Engineer: The target is an LppA family lipoprotein from Kineosporia, or possibly one domain of it, and the site lies mostly on its beta strands. The binder is a nanobody.

Target sequence: MSASMSQADAEKELQSRPSYEQGSKDYLAMLAEMRGVFDELAPDLKWTQKEPAEVSSGICAPPFQKIEAAESGTFEAGYAQGSTPDAAWPEAKQKLIDIAAQYGFTVVNELRDAPQDRAITISNGQDGTVEFGDYGNTTLAVNGSCLLHENATSGNPSGG

Starting nanobody: QVQLVESGGGSVQAGGSLRLSCAASGTTQRIDYVGWFRQAPGKEREGVAALRIFNGRMYYADSVKGRFTVSLDNAKNTVYLQMNSLKPEDTALYYCAASHGIGISFYFKDLYDYWGQGTQVTVSA

Predicted complex (target, then binder):
């Protein structure tokens, strides 16, 4: 189904999304808020990165792969040695979910939820996901949606 | 236990191409990332590219974006790194690495659980 979307439909979809530059700012702000949860509730985590950053970008997945002005970025809060304490985890998890929802990431998938074996993805209903992992080291990242750069020339939207 | 074996390294002139292979064997069902790292003489090992196995998402360092492509051959349980438009600064020992983790990126070398022995790439001016 996605592989059969026309070029014009794919371009129209991307025009309805934020720009790459605006999306990047939003993802970094979200990750900073999420880091704040862990700074409060798991202060012993030893983060390797001072602040969230974009770490990669590239060609979008189908059906957007031929749209040269579009990219998908990967943004990271970094990783930290250690885990959220079990007693703090229910609150930390709920706050992480609540922050993600403020940025449109509302589809939660809890792959694993055990001490030192936690994996959660939260999707935005597009191709973007927040990913949280804790396997003795803690990771927090966003794989961003496919977005058009602000200076992009896009094709004509299909009607409407 | 997972074993990773790199191959495909060699010497080329600037502008040339090479394809590196990373063949995985053993208990690979929980591997989520396969990443390529490189280490030039006198430099830290750095992330180059990675492939998230489950969904095929690909990641590239800025220095190689547009020139390198990572891909997967499902039948051979092998990940490739196609390196085009090679430059002398790409000269390095290239390593394949694999991780059980979720939410990691290619440049967090400390989070990769399994490593190959490395294959040398040399690009002459």
């Amino acid at each position: 189904m996605s592989a059969s979307m026309s070029q014009a439909d794919a371009e129209k979809e991307l025009q309805s999304r934020p720009s790459y530059e605006q999306g990047s700012k939003d993802y970094l702000a979200m990750l900073a808020e999420m880091r704040g949860v862990f700074d409060e509730l798991a202060p012993d985590l030893k983060w390797t990165q001072k602040e969230p950053a974009e770490v990669s970008s590239g060609i979008c997945a189908p059906p957007f792969q031929k749209i040269e002005a579009a990219e998908s970025g990967t943004f990271e809060a970094g990783y930290a040695q250690g885990s959220t304490p079990d007693a703090a985890w229910p609150e930390a998890k709920q706050k992480l979910i609540d922050i993600a929802a403020q940025y449109g990431f509302t589809v939660v998938n809890e792959l694993r939820d055990a001490p030192q074996d936690r994996a959660i993805t939260i999707s935005n209903g597009q191709d973007g996901t927040v990913e949280f992992g804790d396997y003795g080291n803690t990771t927090l990242a966003v794989n961003g949606s496919c977005l058009l750069h602000e200076n992009a020339t896009s094709g004509n939207p299909s009607g409407g | 236990q997972v074993q990773l074996v790199e191959s495909g390294g060699g010497s080329v002139q600037a502008g040339g191409s090479l394809r590196l292979s990373c063949a995985a064997s053993g208990t690979t069902q929980r591997i989520d990332y396969v990443g390529w790292f490189r280490q030039a003489p006198g430099k830290e090992r750095e992330g180059v590219a990675a492939l998230r196995i489950f969904n095929g998402r690909m990641y590239y360092a800025d220095s190689v974006k547009g020139r390198f492509t990572v891909s997967l051959d499902n039948a051979k349980n092998t990940v490739y790194l196609q390196m085009n438009s090679l430059k002398p600064e790409d000269t390095a020992l290239y390593y394949c690495a694999a991780s059980h983790g979720i939410g990691i990126s290619f440049y967090f070398k400390d989070l990769y659980d399994y490593w190959g022995q490395g294959t040398q790439v040399t690009v002459s001016a």

Analyst: Every structure and binding outcome here is a computed prediction, with no assay behind it. Numbering runs sequentially along each chain. Each variant is compared with the parent, meaning the best design so far.

Engineer: What happens with R to H at position 57 in CDR2, plus I to K at position 104 in CDR3?

Analyst: The variant ranks worse. Neither it nor the starting nanobody docks with any confidence, so contacts cannot explain why.

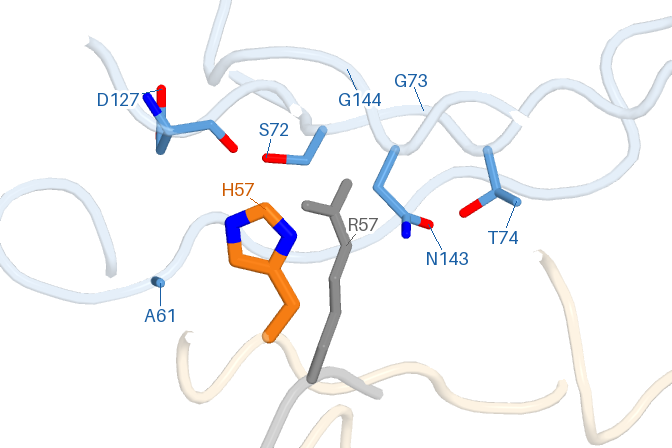
R to H at position 57 near target D127, N143 and G144, with the old side chain gray, the new one orange and target residues blue. The close-ups each come from a single predicted structure, whose polar contacts are dashed; the discussion ignores those that don't recur across predictions.

Engineer: And G to N at position 103 with L to T at position 111, both in CDR3?

Analyst: That pair underperforms in silico. Its placement on the target is still uncertain, and the starting design remains the parent.

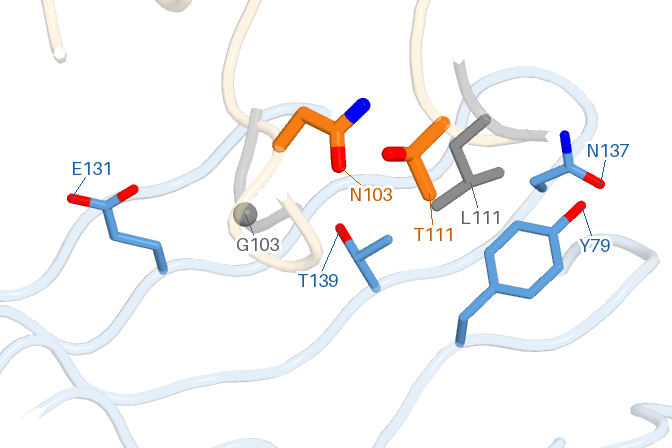
G to N at position 103 and L to T at position 111, with target Y79, E131, N137 and T139.

Engineer: What about H to R at position 100 and F to N at position 108, also in CDR3?

Analyst: Predicted binding is improved, and this becomes the parent. A defined pose emerges: binder R100 makes a backbone hydrogen bond to target R112 and rests against target Y135, while binder N108 only grazes target Y79. Either mutation could be responsible.

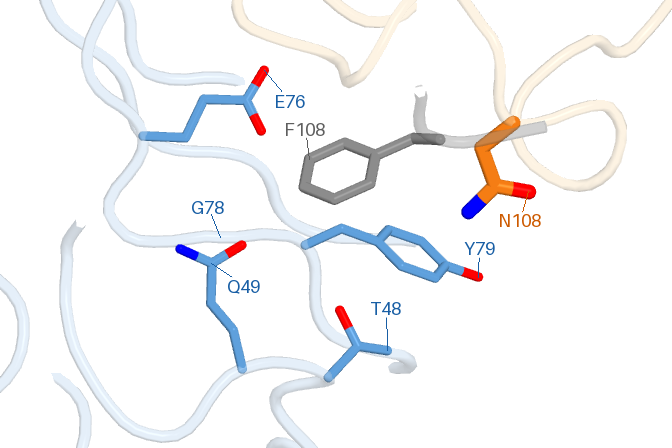
F to N at position 108, with target E76, G78 and Y79.

Engineer: How does R to H at position 30 in CDR1 fare alongside L to F at position 111?

Analyst: It is a predicted loss. Binder R30 forms a salt bridge with target D117 but sits near the like charge of target R112, whereas histidine only brushes D117. Binder F111 keeps leucine's contact with target Y79 and adds T139, but loses a backbone hydrogen bond to Y135. This variant cannot separate the two effects.

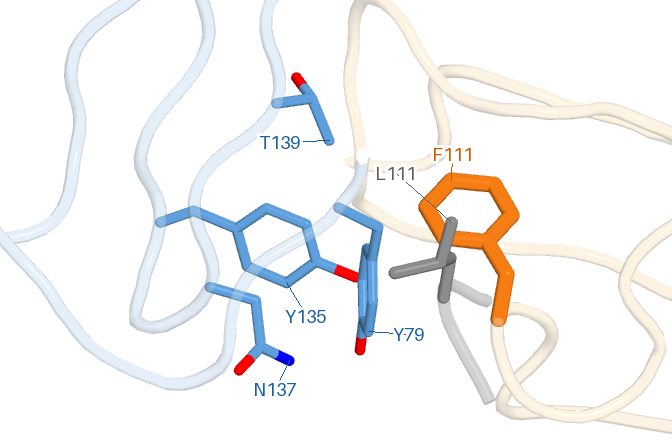
L to F at position 111, with target Y79, Y135 and T139.

Engineer: What does G to S at position 103 do?

Analyst: It is predicted to weaken binding greatly. Binder G103 makes a backbone hydrogen bond to target E131, and with serine no reliable pose remains. The loop may need glycine's small size or its unusual backbone freedom.

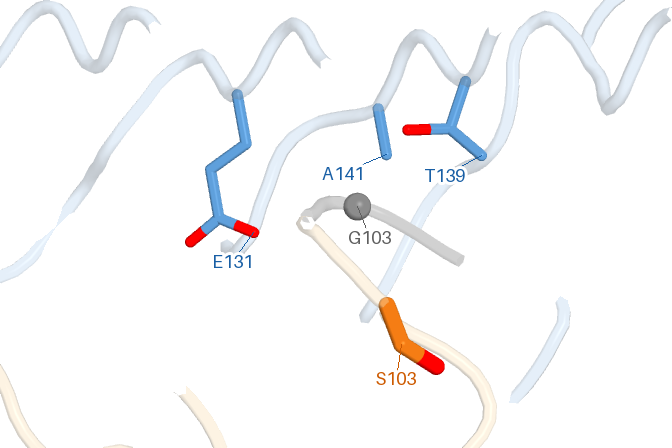
G to S at position 103, with target E131, T139 and A141.

Engineer: And G to L at position 101 together with I to F at position 104?

Analyst: That is a large predicted gain, and both mutations carry forward. Binder G101 hardly reaches target Y135, but leucine nestles against target G133, D134, Y135, N137 and T139. Binder I104 lies against target T139, while phenylalanine only skims it and E76. Binder R100 also gains a salt bridge to target D117 and presses against target R112 despite their like charges. Leucine plausibly fills an empty space, though the paired change leaves the credit unsettled.

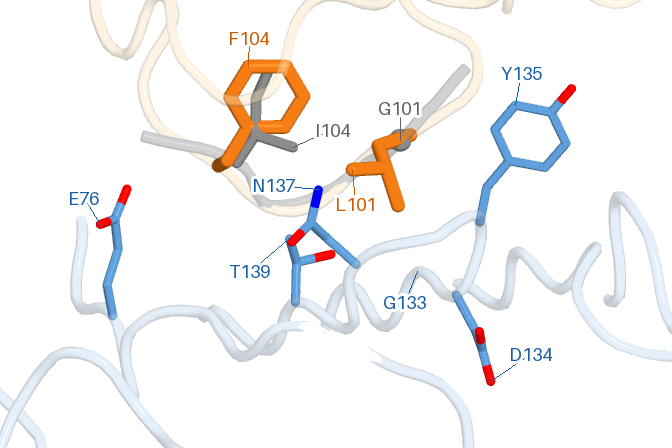
G to L at position 101 and I to F at position 104, with target E76, Y135, N137 and T139.

Engineer: What about F to Y at position 54 in CDR2, with Y to L at position 107 in CDR3?

Analyst: Predicted binding is essentially unchanged, so the parent stays. Binder Y54 retains the ring's contacts with target L111 and T121 and adds a hydrogen bond to E131. Binder position 107 loses a faint contact with target V55. Elsewhere, binder Y59 gains a hydrogen bond to target N143, and binder S105 loses one to target E76. These changes may cancel out.

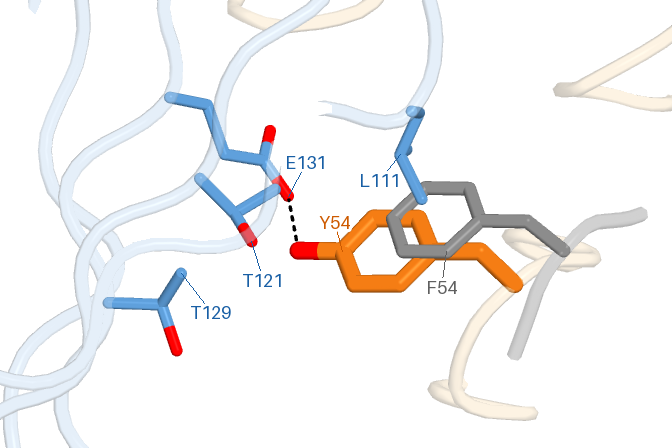
F to Y at position 54, with target L111, T121 and E131.

Engineer: How does I to P at position 102 in CDR3 compare?

Analyst: It ranks worse. Proline keeps isoleucine's contacts with target A119, E131 and F132 and its backbone hydrogen bond to T139, even adding G133. Binder D32 loses its salt bridge to target R112. The local contacts don't explain the loss, though proline's rigid ring may strain the loop.

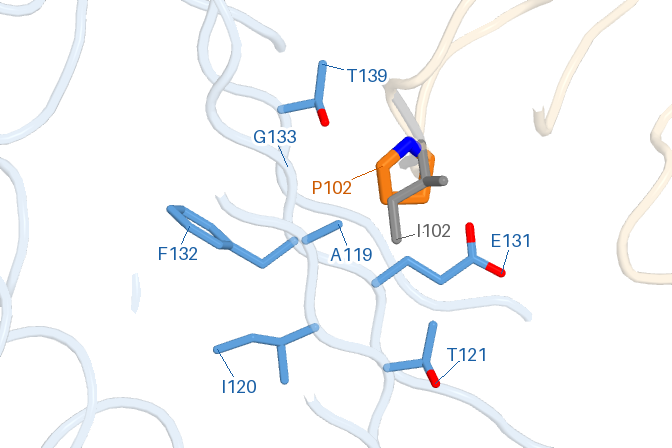
I to P at position 102, with target A119, E131, F132 and G133.

Engineer: And L to H at position 101?

Analyst: Predicted binding is reduced. Histidine forms hydrogen bonds with target N137 and the Y135 backbone, but its close packing shrinks to Y135. Binder R100 gains a hydrogen bond to target Y135 but eases away from R112, and the links from binder D32 to target R112 and binder F54 to target L111 disappear. New polar bonds apparently cannot replace leucine's broad fit.

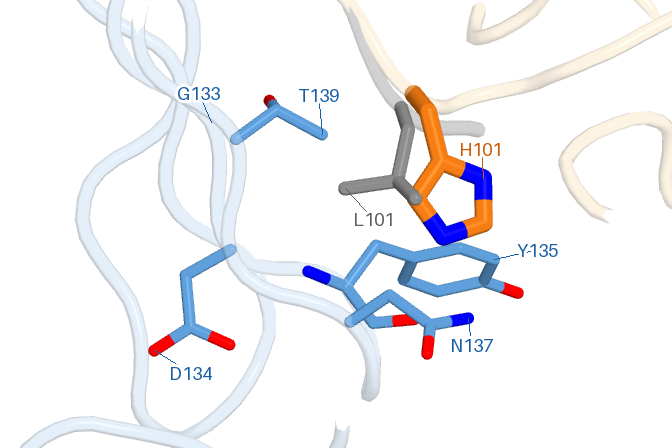
L to H at position 101, with target G133, Y135 and N137.

Engineer: What if I to P at position 102 comes with D to S at position 110, also in CDR3?

Analyst: The combination underperforms in silico. Binder S110 preserves aspartate's hydrogen bond to target Y79, while proline trades contact with target E131 for G133. Packing is lost between binder R100 and target R112, and between binder D113 and target Y135. That fits a cost from proline, with serine's share unknown.

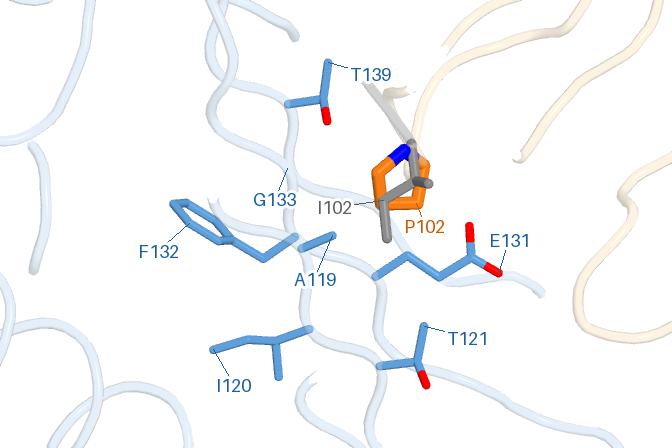
I to P at position 102, with target A119, F132, G133 and T139.

Engineer: What comes of G to D at position 103?

Analyst: A large predicted loss. The parent's pose, with its backbone hydrogen bond to target E131, gives way to an uncertain placement. Aspartate could repel E131, but neutral serine is also very costly, so losing glycine is the likelier shared cause.

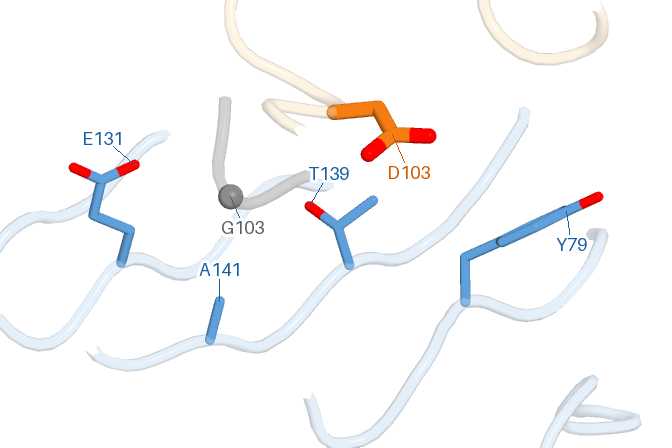
G to D at position 103, overlaid on the parent's pose, with target E131, T139 and A141.

Engineer: And R to H at position 30 by itself?

Analyst: It outperforms the parent in silico and replaces it. Binder H30 gives up arginine's salt bridge with target D117 and settles against target R112. Binder D32 loses its bridge to that arginine, and binder F54 its contact with target T121. A mostly neutral ring may suit R112 better than another positive charge. This casts suspicion on binder F111 in the earlier pairing, although that parent differs.

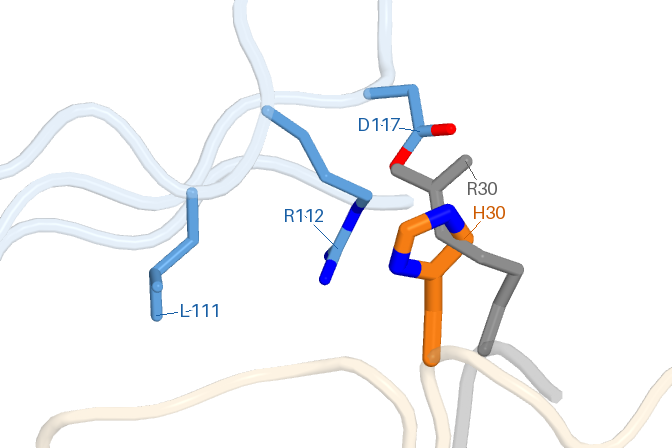
R to H at position 30, with target L111, R112 and D117.

Engineer: What about R to Y at position 52 in CDR2, plus R to W at position 100?

Analyst: That variant ranks far worse. Two salt bridges vanish, from binder R52 to target E131 and from binder R100 to target D117. Tyrosine only grazes target E131 and N143, while tryptophan keeps the backbone hydrogen bond to target R112 and the contact with Y135. Binder D32 and F54 recover their lost contacts without rescuing the result. Charge pairing probably matters, but neither arginine is changed alone.

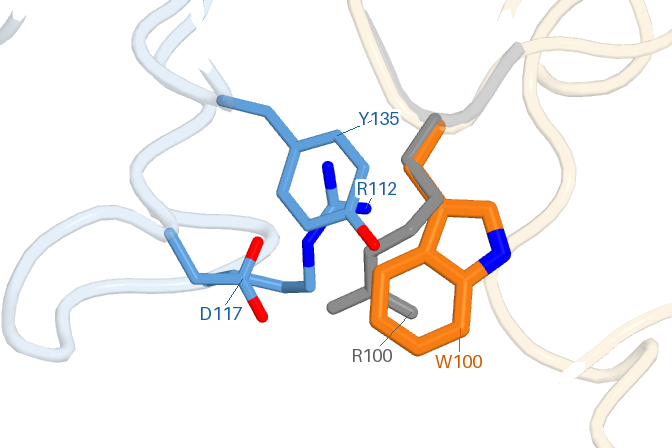
R to W at position 100, with target R112, D117 and Y135.

Engineer: How does L to Y at position 101 do with I to P at position 102?

Analyst: Predicted binding is sharply reduced. Tyrosine adds hydrogen bonds to the target backbone at Y135 and N137 but loses leucine's contacts with G133 and D134. Proline again swaps target E131 for G133, and binder D113 leaves target Y135. Binder R57 gains hydrogen bonds to the target backbone at D127 and G144, and binder L111 reaches target T139, evidently without compensating. A bulky ring beside a rigid proline may fit poorly here.

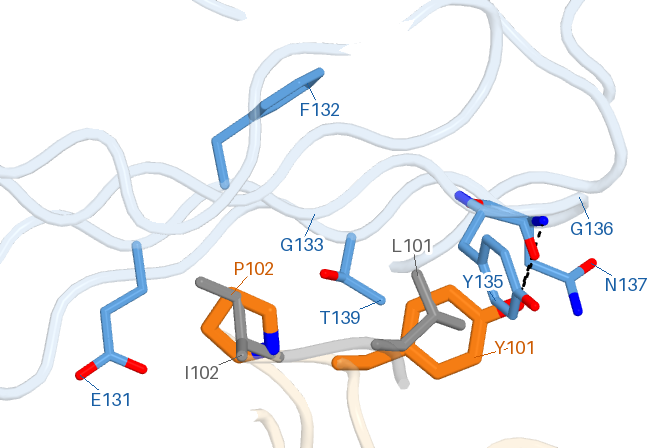
L to Y at position 101 and I to P at position 102, with target F132, G133, Y135 and N137.

Engineer: And L to R at position 111?

Analyst: The mutation is predicted to weaken binding substantially. Binder L111 lies against target Y79 and N137, and arginine keeps only Y79. The nanobody shifts, separating binder H30 from target R112 and binder D113 from target Y135. A long, charged side chain seems ill suited to leucine's spot.

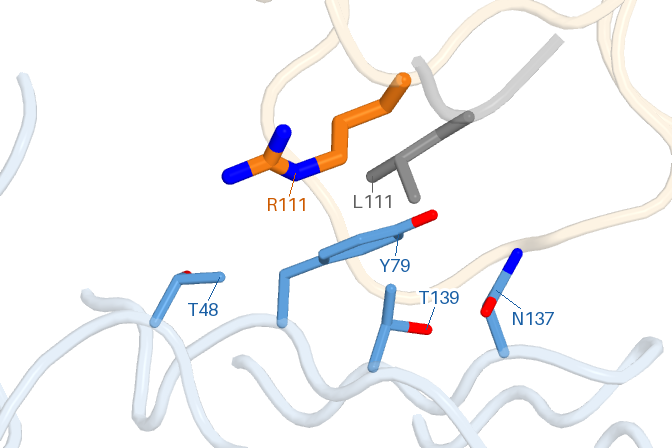
L to R at position 111, with target Y79, N137 and T139.

Engineer: Which design is best overall?

Analyst: The one carrying H30, R100, L101, F104 and N108. It ranks far better than the start and has a confidently predicted interface.

Final nanobody: QVQLVESGGGSVQAGGSLRLSCAASGTTQHIDYVGWFRQAPGKEREGVAALRIFNGRMYYADSVKGRFTVSLDNAKNTVYLQMNSLKPEDTALYYCAASRLIGFSFYNKDLYDYWGQGTQVTVSA

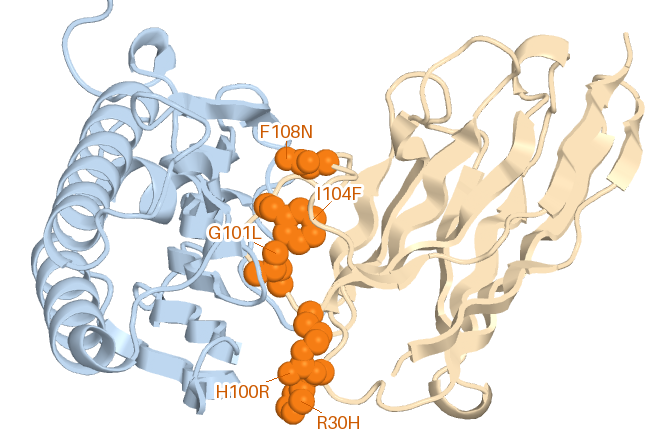
The final complex, with the target pale blue, the binder pale orange and side chains that differ from the start as orange spheres.

Engineer: So what does this target want from a binder?

Analyst: The predictions favor a CDR3 fitted closely against the strands. Binder L101 supplies an aliphatic side chain beside target G133, Y135 and T139, binder I102 covers target A119 and F132, and binder L111 meets target Y79 and N137. Glycine is preferred at binder position 103, whose backbone bonds to target E131. Binder S105 adds hydrogen bonds to target E76, and binder D113 rests on target Y135.

Around that core, they favor arginines at binder positions 52 and 100, paired with target E131 and D117, and histidine at binder position 30 against target R112. Either phenylalanine or tyrosine serves at binder position 54, facing target L111.

On the binder, they disfavor a side chain at 103, proline at 102, polar rings at 101, arginine at 111, and losing both salt-bridging arginines together. Extra hydrogen bonds bring no predicted gain in the variants that sacrifice leucine's fit at 101.